Client: My target is an Actinomycetes protein of the polyketide cyclase / dehydrase and lipid transport family, possibly just one domain.

Its sequence is: MSVRTVLDGDVEVHYGQFYVESECDQPEMAACFVGQRNGLCGAASPGFLFCITGLHTGCVRLTVEVREEPPEPDERWEDVVEVSFRPSGAAGVVGWAGGWGHDLHLTERDYRVRYSAYAMDAGRERDTRGADEDEVDSYLLQFWPAPPAEDVVVRQTSDIAAYWHGVSWKPPPPPTPEERAERAHQALVEETLKRNARGA

My starting design, an 83-residue minibinder, is: GISLEQQKRIVDALLKKTGYEGVSPAPDSYYANKYHIIIREFMRLYPDGNYTDDDFVDFLKEKLEERGLEFPESAEDALYEIL

Co-folded model of the target and the binder:
Amino acid sequence: MSVRTVLDGDVEVHYGQFYVESECDQPEMAACFVGQRNGLCGAASPGFLFCITGLHTGCVRLTVEVREEPPEPDERWEDVVEVSFRPSGAAGVVGWAGGWGHDLHLTERDYRVRYSAYAMDAGRERDTRGADEDEVDSYLLQFWPAPPAEDVVVRQTSDIAAYWHGVSWKPPPPPTPEERAERAHQALVEETLKRNARGA
Amino acid sequence: GISLEQQKRIVDALLKKTGYEGVSPAPDSYYANKYHIIIREFMRLYPDGNYTDDDFVDFLKEKLEERGLEFPESAEDALYEIL
Repeated sequence: MSVRTVLDGDVEVHYGQFYVESECDQPEMAACFVGQRNGLCGAASPGFLFCITGLHTGCVRLTVEVREEPPEPDERWEDVVEVSFRPSGAAGVVGWAGGWGHDLHLTERDYRVRYSAYAMDAGRERDTRGADEDEVDSYLLQFWPAPPAEDVVVRQTSDIAAYWHGVSWKPPPPPTPEERAERAHQALVEETLKRNARGA
Repeated sequence: GISLEQQKRIVDALLKKTGYEGVSPAPDSYYANKYHIIIREFMRLYPDGNYTDDDFVDFLKEKLEERGLEFPESAEDALYEIL
């Protein structure tokens, strides 16, 4: 019955991501998702959650709750996954590059986490959203004590969630020297044209 | 210190120069997350914010190189204009 709301408001995401961090090393993105069924909440690296949003950059609605028991299902959420999480020391929900953070005040124990998303496809299509604009996509993180279990895709409705669930996590290969040289050349040409236009 | 706005501008510039800007969602997110990791590591080394622009740029270059990512000279000039 007890529900503690840690956060309920707009948060700024960048590059479609935000995290739950604890006192552990920062994992690579691929390490968070390897061996999981779901592609929305990466929990494969202990003490860390990688959360995907539909919106690329800007404000999304985020609610974070800590509960004593599993929440009742809510059919309004379009995409829902569940993972296991055990914090190492203090844990918080954190934006890209540490731009914002909120302490979760979790105890160091095993939790089940439900990550729920609404309007991810609209968020993806919108791409960016400022704080003064209408809400597009929204997200809910819910933590409750439970023993570790495999992740599960509880509900899948959106196309962008299907995309993420289908990602095969290997790091992309580094660009070849030729690819890097071509990109650097093109970037230099573009910069020179911009400087010339400004100087004229 | 380096603000979130400055950090995002730096990363956008680097993603553009490396050709990963605006590619499909997974590669974009993947490379942007590498910068998150680097920036968080840097902040742990300087918890009271006592660092110079050179400290940050040198760290960024070192960590990108360790990950097999090139740091073009033209990107360095753009970083110092932002900083």

Where does it sit?

Consultant: On a site assembled from target strands, loops and helices. The binder's first helix lies against target Tyr15 and Trp96. Its second runs from target Tyr163 and Trp164, past Met29, to a polar patch containing Glu21, Gln26 and Glu28. All structures here, and all verdicts on whether binding rises, falls or holds, are computed rather than measured. Each round modifies the incumbent, the best design so far, and is compared with it.

Client: Is Y30S likely to make the binder stickier?

Consultant: Yes, it is predicted to be stickier, and it is kept. Binder Tyr30, in the second helix, rests against target Met29 and Pro172, whereas serine only grazes Met29. The binder shifts: its Arg44 pairs with target Glu190 and its Leu45 meets Glu190 and Leu193, although its His36 loses a hydrogen bond to target Gln26. Removing the ring may allow better seating overall.

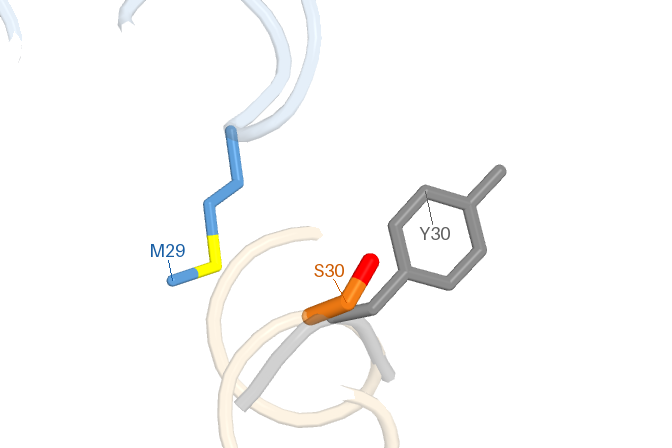
Y30S beside target Met29, with the old side chain gray, the new one orange and target residues blue. Each close-up shows one of several predicted models, with close polar atoms joined by dashes; the description keeps to bonds found in a majority of the models.

Client: After A32L, how well does it bind?

Consultant: Far less well, by prediction. Binder Ala32, in the second helix, tucks against target Tyr15 while its backbone hydrogen-bonds to Trp96. With leucine, no reliable placement emerges, suggesting too little room for a large side chain.

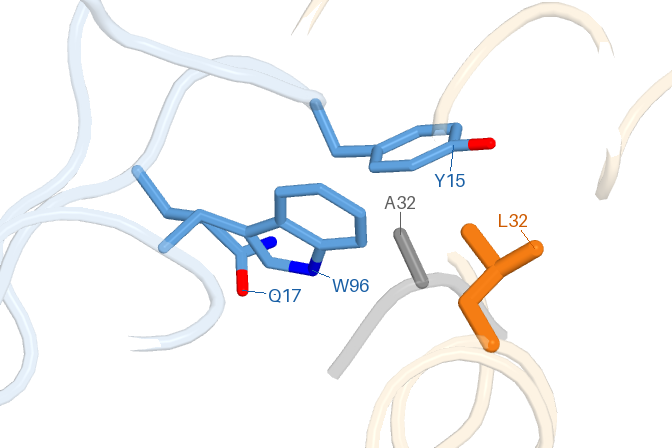
A32L with target Tyr15, Gln17 and Trp96.

Client: Is it a worse binder than the incumbent after R40N?

Consultant: Yes, it is expected to be much worse. Binder Arg40 forms a salt bridge with target Glu21 and touches Gln26 and Gly98. The variant's position is uncertain, but short, neutral asparagine cannot supply that charge pairing.

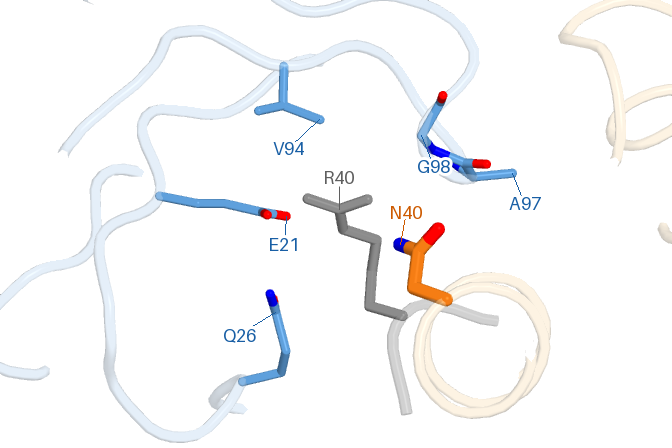
R40N with target Glu21, Gln26 and Gly98.

Client: In your view, does N33S make it stick better?

Consultant: No, predicted binding falls sharply. Binder Asn33, midway along the second helix, hydrogen-bonds to the backbone of target Met29 and nestles against Met29 and Phe50. Serine is also polar but may be too short to do both, and no convincing complex results.

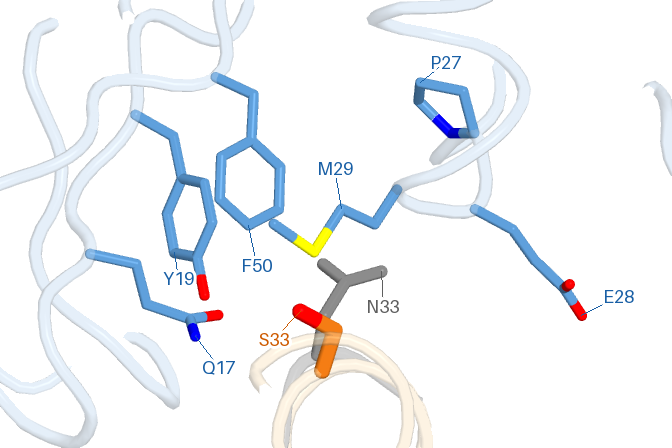
N33S with target Glu28, Met29 and Phe50.

Client: Is L4H likely to make it stickier?

Consultant: Yes, modelled binding improves, so L4H joins Y30S in the incumbent. Binder Leu4, in the first helix, touches target His14, Trp96 and Gly99. Histidine lies against His14, Ala97 and Gly99 and hydrogen-bonds to the Trp96 backbone, which leucine's side chain cannot do. That bond may explain the gain, though other contacts change too. For example, binder Ser30, Arg40 and Arg44 gain interactions with target Trp169, Gln26 and Asp25 respectively, while binder Ala32 loses its backbone bond.

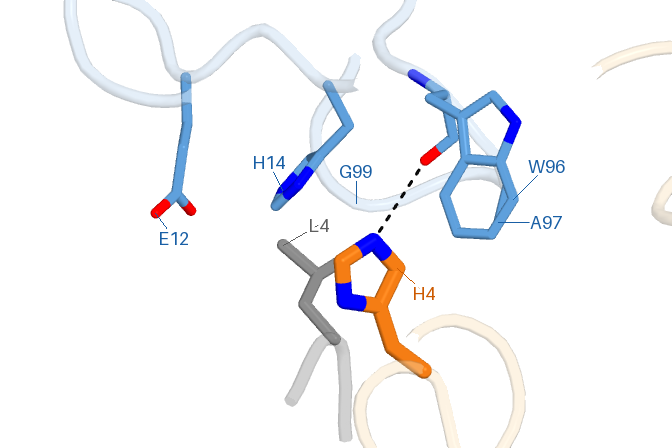
L4H with target His14, Trp96, Ala97 and Gly99.

Client: How well does it bind after K8N/S29H?

Consultant: The prediction is far weaker binding, with no dependable placement. Binder Lys8 contacts target His14 and Tyr15, while binder Ser29 hydrogen-bonds to the target's Tyr15 backbone and, through its own backbone, to Gln17. Histidine could crowd that close approach, but either substitution might be responsible.

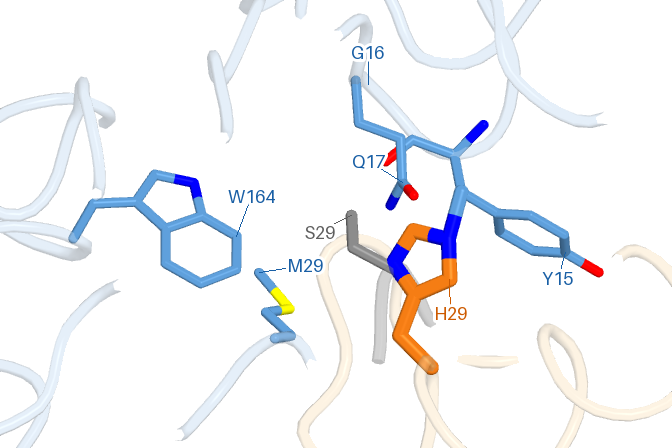
S29H with target Tyr15, Gln17 and Met29.

Client: Is it worse than the incumbent after K8R?

Consultant: No, computed binding is about the same, so lysine stays. Arginine preserves this first-helix position's contact with target His14 and its backbone bond to Tyr15, as suits another long, positive side chain. It also reaches target Trp96, without evident benefit.

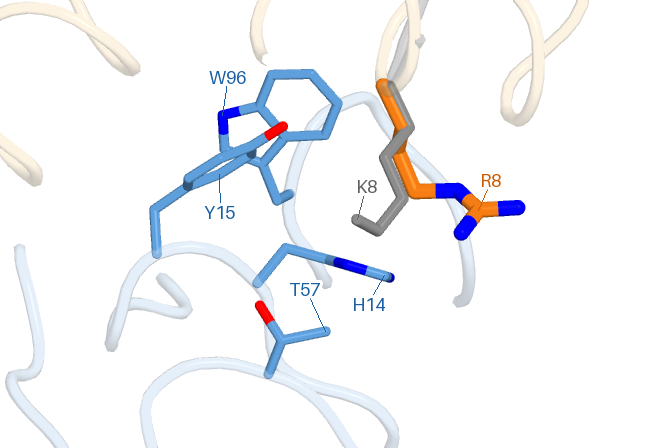
K8R with target His14, Tyr15 and Trp96.

Client: Does R44Y/K63R make it stick better?

Consultant: No, it is predicted to bind far worse and cannot be placed with confidence. Tyrosine lacks the charge behind binder Arg44's salt bridge to target Asp25. Binder Lys63, in the third helix, only brushes target Glu182. Losing the bridge is a plausible cause, but the substitutions are not separated.

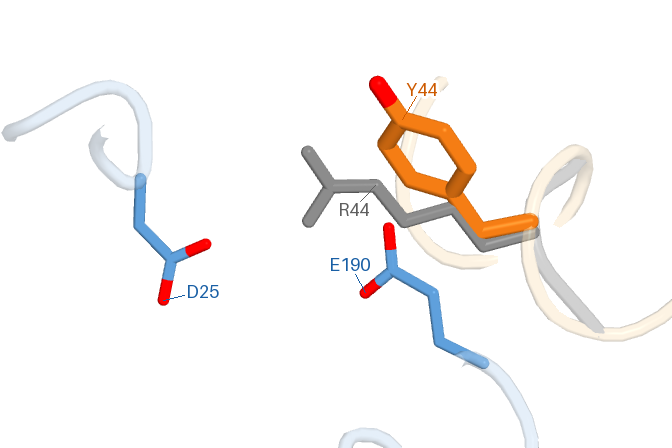
R44Y with target Asp25 and Glu190.

Client: Is D28H likely to make it stickier?

Consultant: No, much less sticky in the model. Binder Asp28, early in the second helix, hydrogen-bonds to target His56, while histidine finds no lasting partner. The binder shifts, and its His4 and Ser29 lose bonds to target Trp96 and Gln17, while its Pro25 leaves target Arg124. The compact carboxylate seems to help align the wider interface.

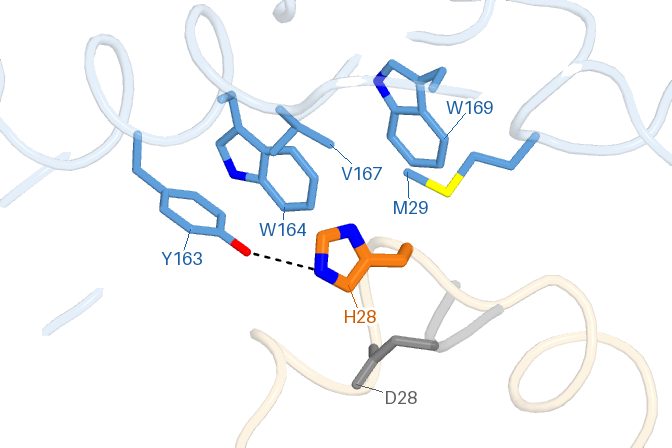
D28H with target Met29, Tyr163, Trp164 and Trp169.

Client: After R40L/F59Q, how well does it bind?

Consultant: It is expected to bind far less well, and its placement is unresolved. Leucine cannot reproduce binder Arg40's salt bridge to target Glu21 or hydrogen bond to Gln26. That fits R40N, but replacing binder Phe59, which scarcely meets target Gln186, might also disturb the third helix.

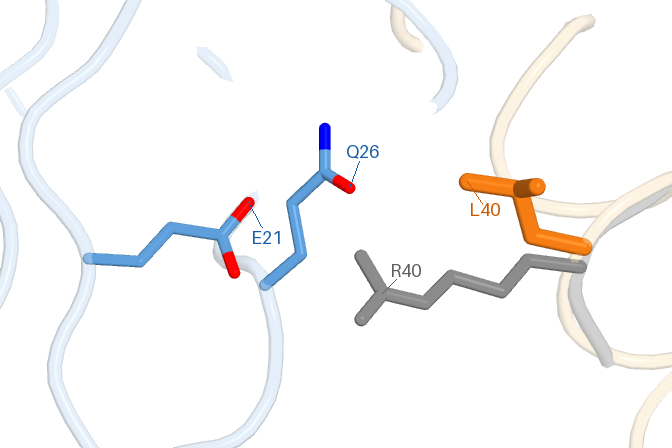
R40L with target Glu21 and Gln26.

Client: Is it a worse binder after H36E/E41K?

Consultant: No, it is predicted to bind better, and both substitutions enter the incumbent. Binder His36 simply rests against target Trp96 and Ala97. Glutamate keeps those contacts and hydrogen-bonds to target Tyr19, Gln26, Trp96 and the Ala97 backbone, apparently a good match of carboxylate to donors. Binder Ala32 regains its backbone bond, while binder Arg44 loses its bridge to target Asp25. Binder position 41 has no persistent target contact either way, so Glu36 is the likelier contributor, though it is never tested alone.

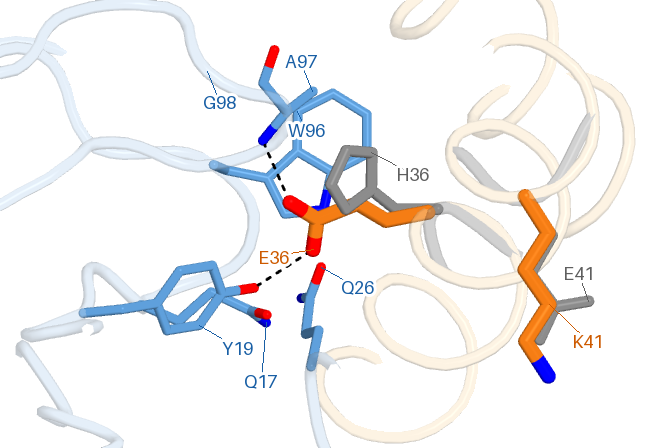
H36E/E41K with target Tyr19, Gln26, Trp96 and Ala97.

Client: Would you say S24E makes it stick better?

Consultant: No, computed binding drops steeply. Binder Ser24, in the loop before the second helix, skims target Tyr163. Glutamate holds no contact, and binder Ser30 parts from target Trp169. These small changes do not explain so large a loss.

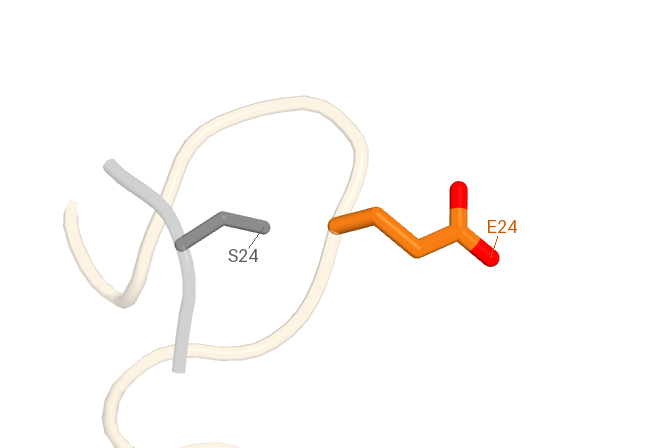
S24E, with no target residue near enough to be drawn.

Client: Is S30N/A32V likely to make it stickier?

Consultant: No, it is predicted to be less sticky. Binder Asn30 touches target Trp169 as serine does. Binder Val32 lies against target Tyr15 and Trp96 but loses the backbone bond to Trp96. Although binder His4 gains packing against Trp96, its neighbours across the interface suffer: binder Leu15 leaves target Tyr15, and binder Asp28 and Ser29 lose bonds to target His56 and Tyr15. Crowding at position 32 would fit A32L too, though Asn30 may contribute.

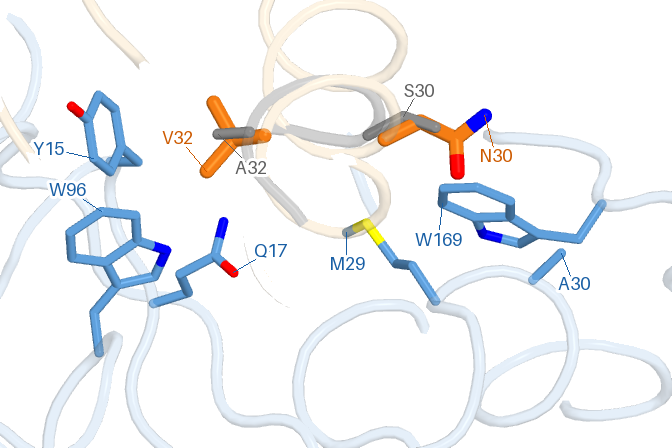
S30N/A32V with target Tyr15, Met29, Trp96 and Trp169.

Client: How well does it bind after Q7V?

Consultant: About as well as before, by prediction, so glutamine stays. Binder Gln7, in the first helix, leans on target Trp96 and Ala97, while valine reaches only Trp96. Binder Arg40 picks up target Ala97, perhaps offsetting the loss of binder His4's contact with target His14 and binder Glu36's bond to Trp96.

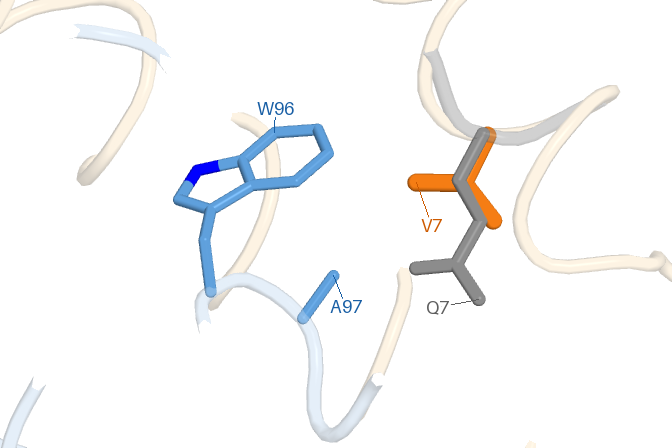
Q7V with target Trp96 and Ala97.

Client: Is it worse than the incumbent after G68Q?

Consultant: No, modelled binding is roughly unchanged, and the incumbent stands. Neither residue at this binder loop position engages the target consistently, which probably explains the tolerance.

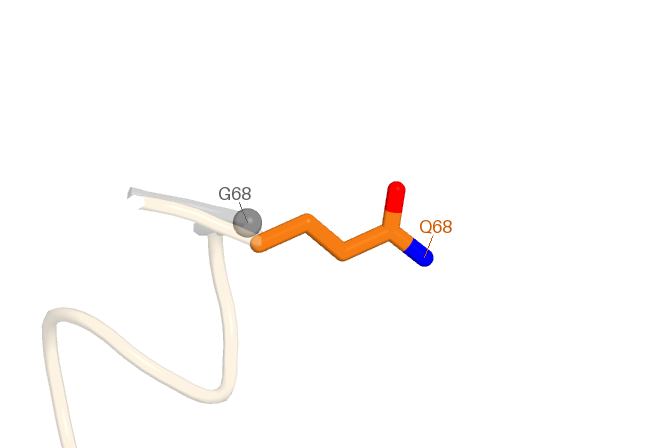
G68Q, with no target residue close enough to show.

Client: Does Q7Y make it stick better?

Consultant: No, predicted binding worsens. Binder Tyr7 touches target Trp96 and Ala97 just as glutamine does, so the contacts offer no explanation. Since valine is tolerated, the ring may be too bulky.

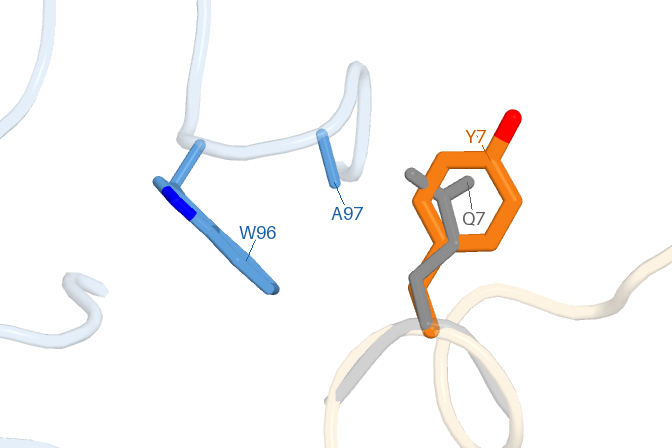
Q7Y with target Trp96 and Ala97.

Client: Which design comes out best overall?

Consultant: The one carrying L4H/Y30S/H36E/E41K. It is predicted to bind far better than the start, with a confidently modelled interface.

Its sequence is: GISHEQQKRIVDALLKKTGYEGVSPAPDSSYANKYEIIIRKFMRLYPDGNYTDDDFVDFLKEKLEERGLEFPESAEDALYEIL

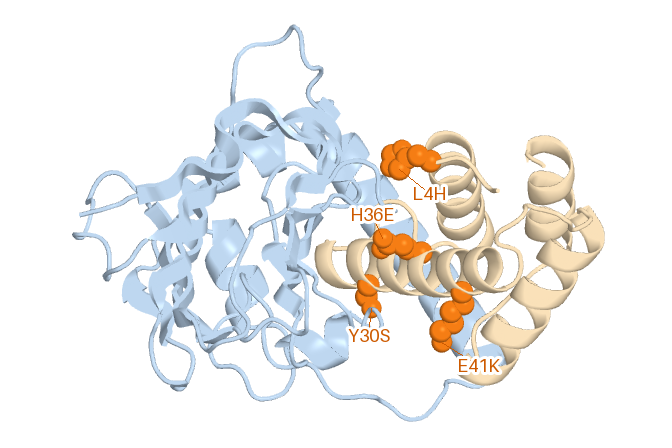
The whole final complex, with the target pale blue, the binder pale orange and side chains that differ from the start as orange spheres.

Client: What does this target want from a binder?

Consultant: The predictions favor a closely seated second helix with well-matched polar groups: binder Asp28 for target His56, Asn33 for the target's Met29 backbone, and a long, positive Arg40 for target Glu21. Binder Glu36, introduced alongside Lys41, appears to suit the donors around target Tyr19 and Trp96. Small side chains are favored at binder positions 30 and 32, and possibly 29. On the first helix, histidine at position 4 combines packing with a hydrogen bond, position 7 accepts glutamine or valine, and position 8 lysine or arginine.

Binder Pro25 and Ala26 also cover target Tyr163 and Trp164, and binder Lys34 and Arg67 pair with target Glu28, though no round tests them. In the binder, the predictions argue against bulk at position 32, tyrosine at 7, glutamate at 24, histidine at 28, a shorter side chain at 33, and removing the charge at 40.